Target, a TIR domain-containing protein from Dreissena polymorpha: MFQYDAYLSYDDHETSLVVRTIHTKLEVDSNLRLNIRDRDFPLGDINALNIVEAISSSRKTILLLSRHSLKNKWCRFEINIAIIEAITTNRPVTVIVYVEDIPARFLPKEVSKLLQDSPVLDFPKDTDASQNAFWNSLKDCISR

Starting nanobody: EVQLVESGGGLVQAGGSLRLSCVASGIHLYISMSAWYRQPPGNERDWVATILNGEEYYADSVKGRFTVSRDNAKNTLYLQMNSLEPEDTATYYCWDNFGSIWGQGTLVTVSS

A model of the two together, with the target as the first chain:
């Protein structure tokens, strides 16, 4: 039904994490189909149309939250479009992944509301046990 | 039919160099995300390097020693491996996201 299993919303500061780790674990190792803007957007253009199409054609939108992404206008736009998609299609759309600790007082109200209705995962530190549990949980969240 | 064929592996002494090649047919590497992975004997496959939109990304264990590159005219992905260590011993695989395909691998053995 969906062209992609998940769209990744991230700030450029997280591109290395996406390329090194997330792409490998989800797409290469697990055969999930990801929409990664640096690869999959036409002409590489970040714009509203490409974002709306990416979110609407993806089963889930994974929000990689960092202090950088919360200040990024396009990441903030993606949050809002994902909220609208969930409402208009009556389906669970968002999966929230913290890539760093963010105190609750720094979260915009729209993110605080998403935390009530969305799966929330913390990206693992460098330990083997937390790594496997995280990836299994994330894959489960994407497949629902 | 889409194929990736790796070559350039072999036996080399620690400190030596090898250049791996991955020739693609049925796809154009220049419009895709391409990567090298390796599988050490008895272990799971590890990510080595990726080229995406002309940017190069490396695993920490190989950064500064390995260089990924692409020759669009020859539709070939390369991995230049310098200062090889015994821990680099593995079967090296080329991966490309167009069609989500793997090559057959090329064995690199680094002796101490």
């Amino acid at each position: 039904m969906f062209q992609y299993d998940a769209y990744l919303s991230y700030d450029d500061h997280e591109t290395s994490l996406v390329v090194r780790t997330i792409h490998t674990k989800l797409e290469v190792d697990s055969n999930l189909r990801l929409n990664i803007r640096d690869r999959d957007f036409p002409l590489g253009d970040i714009n509203a149309l490409n974002i709306v199409e990416a979110i609407s054609s993806s089963r889930k939108t994974i929000l990689l939250l960092s202090r950088h992404s919360l200040k990024n206008k396009w990441c903030r736009f993606e949050i809002n479009i994902a909220i609208i998609e969930a409402i208009t299609t009556n389906r669970p759309v968002t999966v929230i992944v913290y890539v760093e600790d963010i105190p609750a007082r720094f979260l915009p109200k729209e993110v605080s509301k998403l935390l009530q209705d969305s799966p929330v995962l913390d990206f693992p530190k460098d330990t083997d046990a937390s790594q496997n549990a995280f990836w299994n949980s994330l894959k489960d969240c994407i497949s629902r | 039919e889409v194929q990736l064929v790796e070559s350039g592996g072999g036996l080399v002494q620690a400190g030596g160099s090898l250049r791996l090649s991955c020739v693609a047919s049925g796809i154009h590497l220049y419009i895709s995300m391409s990567a090298w992975y390796r599988q050490p004997p008895g272990n799971e496959r590890d990510w080595v390097a990726t080229i995406l939109n002309g940017e190069e990304y490396y695993a920490d264990s190989v950064k500064g020693r390995f260089t990924v590159s692409r020759d669009n005219a020859k539709n070939t992905l390369y991995l230049q491996m310098n200062s090889l260590e015994p821990e680099d011993t593995a079967t090296y695989y080329c991966w490309d996201n167009f069609g989500s395909i793997w090559g057959q691998g090329t064995l690199v053995t680094v002796s101490s």

Residues are numbered sequentially along each chain, without an antibody numbering scheme. The site is a largely helical face of the target. The binder's Met33 (CDR1) lies against target Val19, His23 and Arg39, while CDR2 covers Thr15, Ser16, Val19, Asp38 and Arg39, and CDR3 reaches His23, Val28 and Arg39. The framework contributes too: binder Tyr37 hydrogen-bonds to Thr24, and binder Arg45 and Asp60 form salt bridges with Asp29 and Arg20.

Every structure and outcome here is a computed prediction, with no affinity measurements behind it. Each mutant is built on the current lead, initially the starting nanobody.

## Mutant 1: L52F/N97D

Binder Leu52 rests on target Asp38 and Arg39, and binder Asn97 also touches Arg39. The L52F/N97D variant is predicted to bind far less tightly than the current lead. It has no reliable pose, and the two replacements cannot be judged separately.

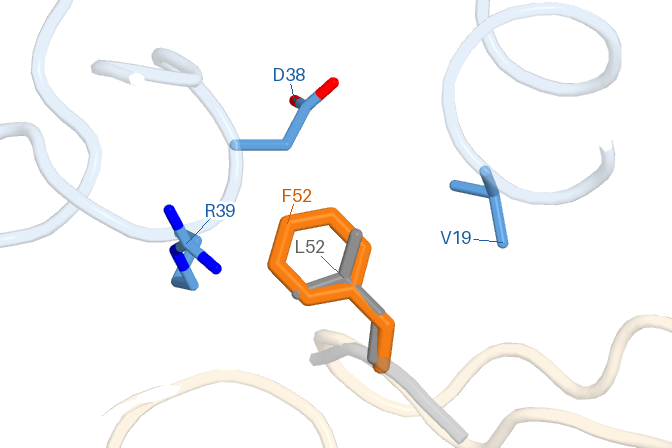
L52F overlaid on the lead's pose near target Val19, Asp38 and Arg39, with the old side chain gray, the new one orange and target residues blue. Each close-up shows one of several predicted models, with close polar atoms joined by dashes; only those that persist from model to model count as bonds in the text.

## Mutant 2: M33W

Binder Met33 sits among target Val19, His23 and Arg39. Introduced into this binder, M33W is a large predicted setback. The model cannot place the mutant convincingly; perhaps this interface does not readily accommodate a rigid indole in place of flexible methionine.

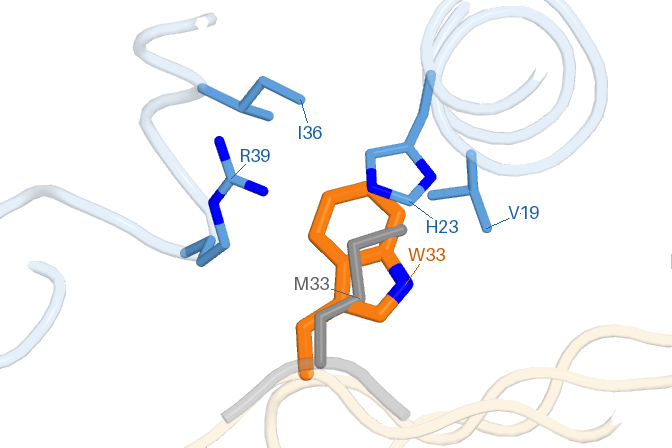
M33W beside target Val19, His23, Ile36 and Arg39.

## Mutant 3: M33W/N97D

The binder is altered at Met33 and Asn97, which both touch target Arg39. Its modelled grip loosens greatly. The pose is again uncertain, so adding Asp97 is not enough to rescue Trp33.

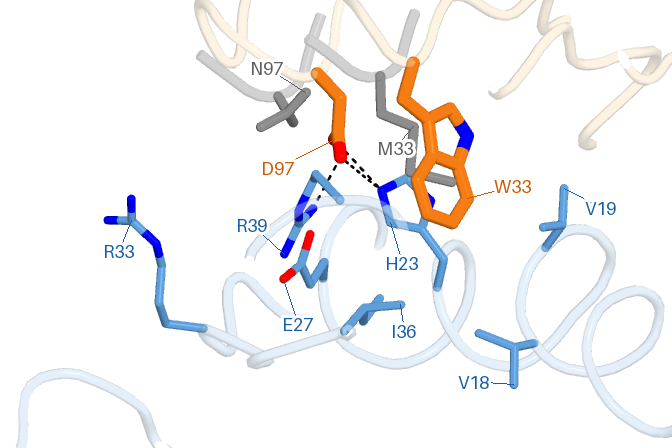
M33W/N97D with target Val19, His23, Glu27 and Arg39.

## Mutant 4: T50L/L52D

In CDR2, Thr50 touches target Val19, and Leu52 lies on Asp38 and Arg39. Relative to the current lead, T50L/L52D makes a much poorer predicted binder. No dependable pose emerges. A carboxylate near target Asp38 could be unfavorable, but so could the extra bulk at 50.

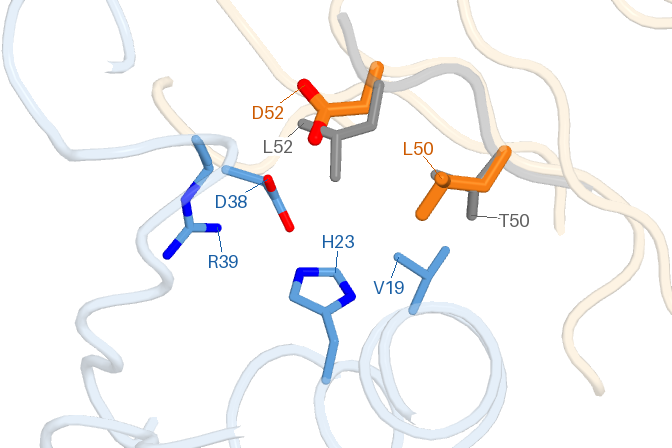
T50L/L52D overlaid on the lead's pose near target Val19, His23, Asp38 and Arg39.

## Mutant 5: S100R

Ser100, in CDR3, makes no consistent contact with the target. The binder with S100R is a weaker predicted hit than the current lead. Its placement is uncertain, leaving no contacts to explain the loss.

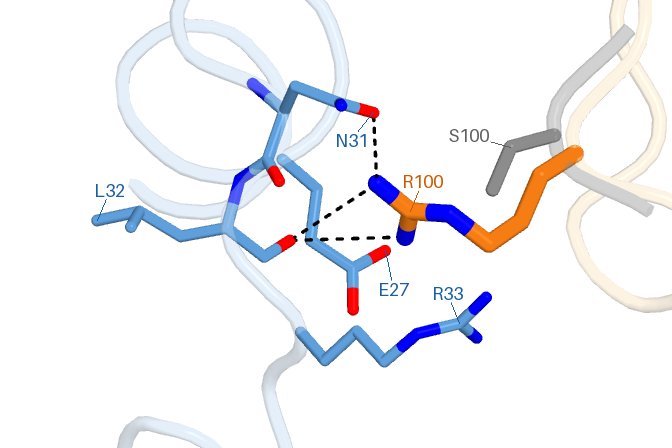
S100R near target Glu27, Asn31, Leu32 and Arg33.

## Mutant 6: N97Y/S100R

This pair replaces binder Asn97, which touches target Arg39, and the unengaged Ser100. The variant is expected to bind far less tightly than the current lead. It lacks a credible pose, and tyrosine at 97 apparently does nothing to help Arg100.

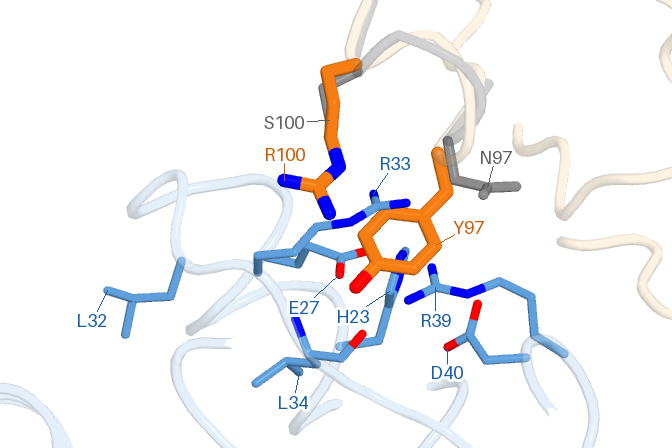
N97Y/S100R overlaid on the lead's pose near target His23, Glu27, Arg33 and Arg39.

## Mutant 7: M33Y/Y57K

Binder Met33 contacts target Val19, His23 and Arg39, while binder Tyr57 covers Thr15, Ser16 and Val19. Together, M33Y/Y57K is a major setback for computed binding. The pose is unresolved. Losing the ring at 57 may cost packing, though either replacement could be responsible.

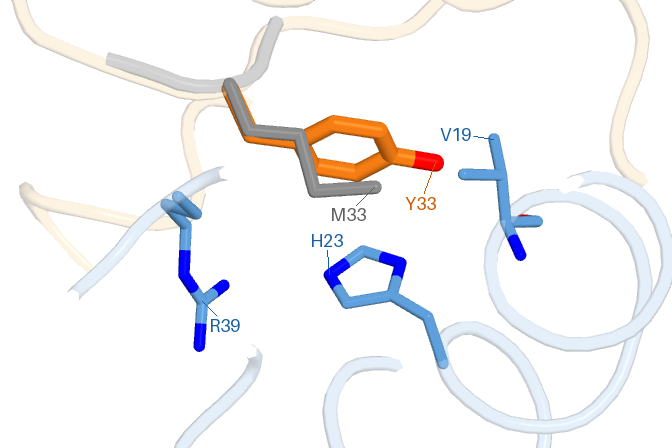
M33Y overlaid on the lead's pose near target Val19, His23 and Arg39.

## Mutant 8: N97D/S100R

CDR3 is altered at Asn97, which leans on target Arg39, and at Ser100, which has no stable partner. The predicted grip tightens, and this mutant becomes the current lead.

Asp97 forms a salt bridge with target Arg39 and a hydrogen bond to His23. Arg100 pairs with target Glu27 and hydrogen-bonds to Asn31 and the backbone of Asn31 and Leu32. These gains seem to outweigh two like-charge approaches, Asp97 to target Glu27 and Arg100 to target Arg33, and binder Trp95's lost contact with His23. Since S100R alone scores as a loss, Arg100 probably needs Asp97 to help seat the loop. N97D is never tested alone.

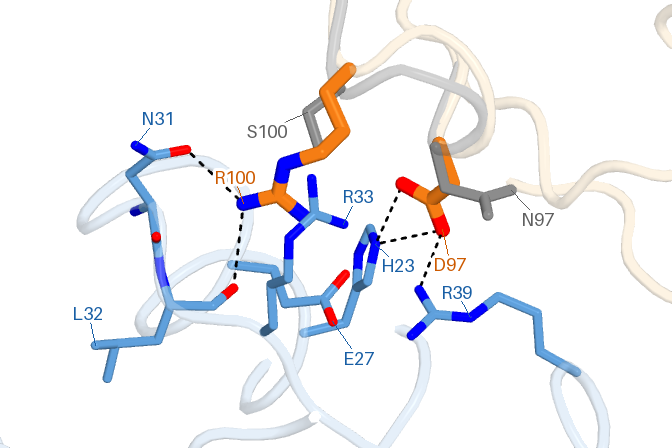
N97D/S100R with target His23, Glu27, Asn31, Leu32, Arg33 and Arg39.

## Mutant 9: Y58E/D97R

Binder Tyr58 only grazes target Arg20, whereas binder Asp97 engages His23 and Arg39. Against the current lead, Y58E/D97R makes a far poorer binder in the model. There is no trustworthy pose. Reversing the charge beside target Arg39 is a likely cause, although Y58E may contribute.

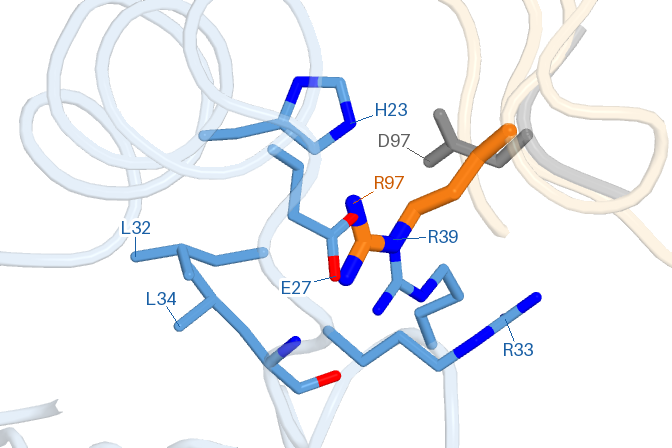
D97R overlaid on the lead's pose near target His23, Glu27, Arg33 and Arg39.

## Mutant 10: M33H

Binder Met33 still touches target Val19, His23 and Arg39. With M33H, the binder is a much weaker predicted hit. The complex is poorly defined; the more polar imidazole may be a bad substitute against Val19.

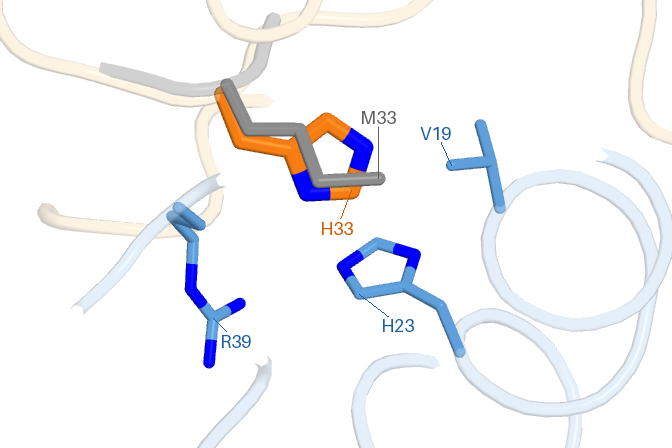
M33H overlaid on the lead's pose near target Val19, His23 and Arg39.

## Mutant 11: M33W

Tryptophan again replaces binder Met33 at target Val19, His23 and Arg39, now alongside N97D/S100R. This variant is predicted to bind more tightly than the current lead, and takes its place.

Trp33 keeps all three contacts and also reaches target Ile36, plausibly burying more nonpolar surface. The same replacement is a large loss in mutants 2 and 3, and only Arg100 separates this sequence from mutant 3. The indole therefore seems to pay off only once both CDR3 charges anchor the binder.

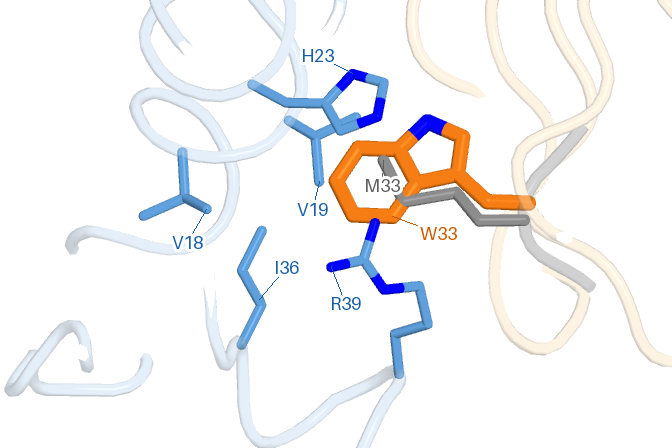
M33W among target Val18, Val19, His23, Ile36 and Arg39.

## Mutant 12: A59S/D97W

Binder Ala59 brushes target Arg20, and binder Asp97 bonds to His23 and Arg39. Introducing A59S/D97W is a severe setback for predicted binding. No pose is convincing. Trading a salt bridge for a bulky neutral ring is the likelier explanation, but A59S is not tested separately.

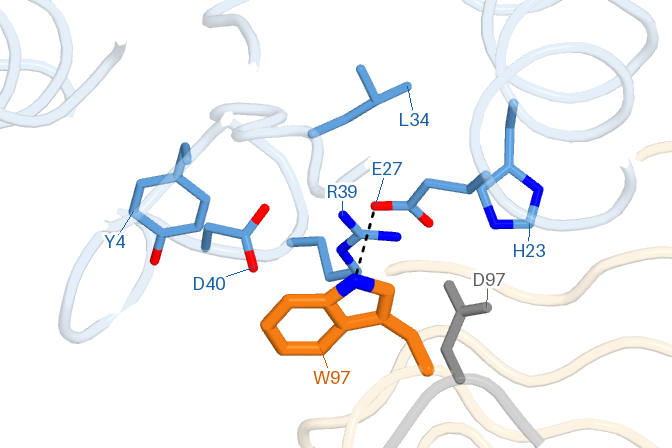
D97W near target His23, Glu27, Leu34 and Arg39.

## Mutant 13: Y57G/D97E

The binder is altered at Tyr57, now resting on target Ser16 and Val19, and at Asp97, the partner of His23 and Arg39. Its computed grip loosens sharply, and the pose becomes uncertain. Glycine removes the aromatic packing, while glutamate keeps the charge but lengthens its reach. Either could be costly.

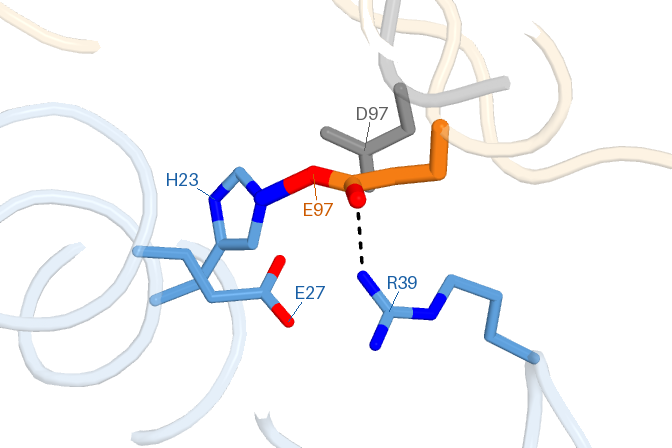
D97E near target His23, Glu27 and Arg39.

## Mutant 14: D97T

Here only binder Asp97 changes, with its hydrogen bond to target His23 and salt bridge to Arg39. D97T makes a far poorer predicted binder than the current lead.

Thr97 retains the His23 hydrogen bond but loses the salt bridge and the packing on His23. Removing the like charge near target Glu27 does not compensate. This is the cleanest evidence that position 97 needs a carboxylate in this design.

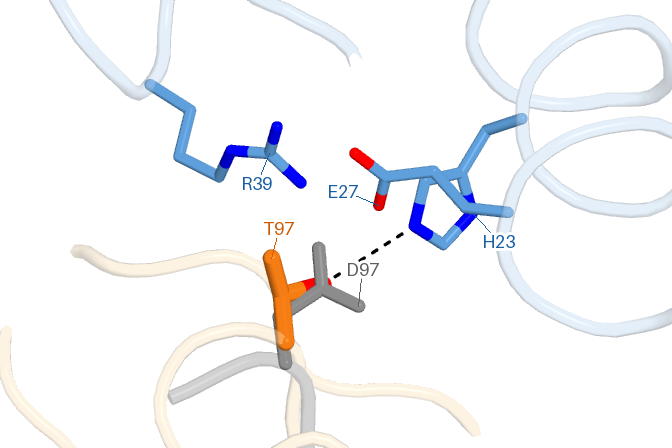
D97T beside target His23, Glu27 and Arg39.

## Mutant 15: L29Q/N53R

Binder Leu29 has no lasting target contact, and binder Asn53 hydrogen-bonds to the backbone of target Asp38. The binder with L29Q/N53R is a stronger predicted hit, and both replacements are carried forward.

Arg53 hydrogen-bonds to the backbone of target Asp38, Arg39 and Phe41, a job that suits a long side chain with several donors. Gln29 stays off the interface. The contacts point toward Arg53, but no mutant separates the two.

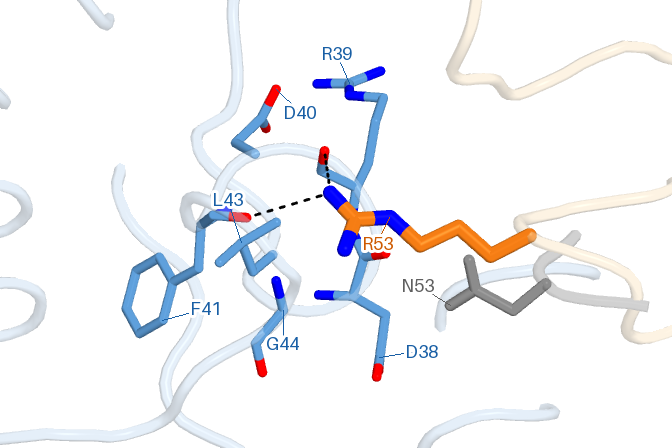
N53R with target Asp38, Arg39, Phe41 and Leu43.

## Mutant 16: S32I

Binder Ser32, in CDR1, makes only glancing contact with target Arg39. The S32I variant is expected to bind more tightly than the current lead and is kept.

Ile32 lies against Arg39, probably using the nonpolar part of that side chain. Elsewhere, binder Arg100 gains a hydrogen bond to the Glu27 backbone, and Asp97 stops packing on His23 while keeping its hydrogen bond. Some of the benefit may come from this resettling.

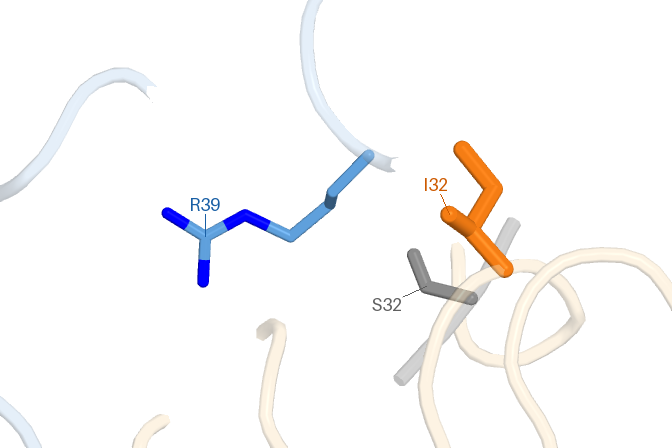
S32I beside target Arg39.

## What the target wants

The best design overall carries L29Q/S32I/M33W/N53R/N97D/S100R. It has a confidently modelled interface and is predicted to bind far better than the starting nanobody.

Final sequence: EVQLVESGGGLVQAGGSLRLSCVASGIHQYIIWSAWYRQPPGNERDWVATILRGEEYYADSVKGRFTVSRDNAKNTLYLQMNSLEPEDTATYYCWDDFGRIWGQGTLVTVSS

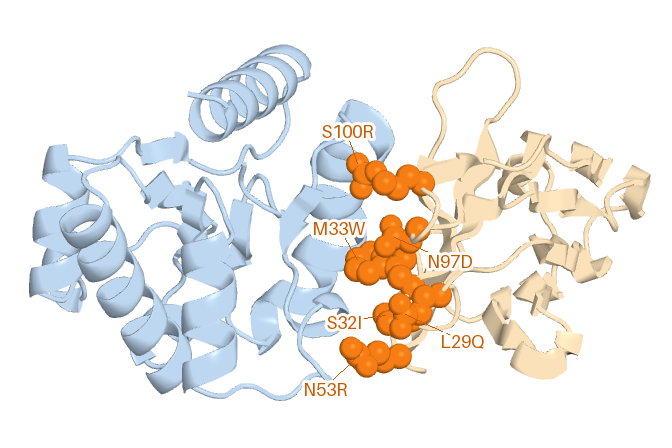
The final complex, with the target pale blue, the binder pale orange and side chains that differ from the start as orange spheres.

The predictions favor a binder that surrounds target Arg39, with aspartate at 97 meeting its charge and Ile32, Trp33 and Leu52 packing around it. They favor arginine at 100 for target Glu27 and the Asn31–Leu32 backbone, provided Asp97 is present. With that pair in place, tryptophan at 33 suits the patch formed by target Val19, His23 and Ile36. Arginine at 53 appears to suit the backbone around target Asp38 to Phe41, though it is only tested with Gln29.

The retained supporting contacts are binder Thr50 and Tyr57 on Val19, Trp47 and Asp60 on Arg20, and Tyr37, Trp95 and Trp102 on Val28.

The predictions argue against giving up Asp97, placing histidine at 33, or adding Trp33 or Arg100 without their partners. Replacements at binder positions 50, 52 and 57 also fare badly, but always in pairs, so that warning is less certain.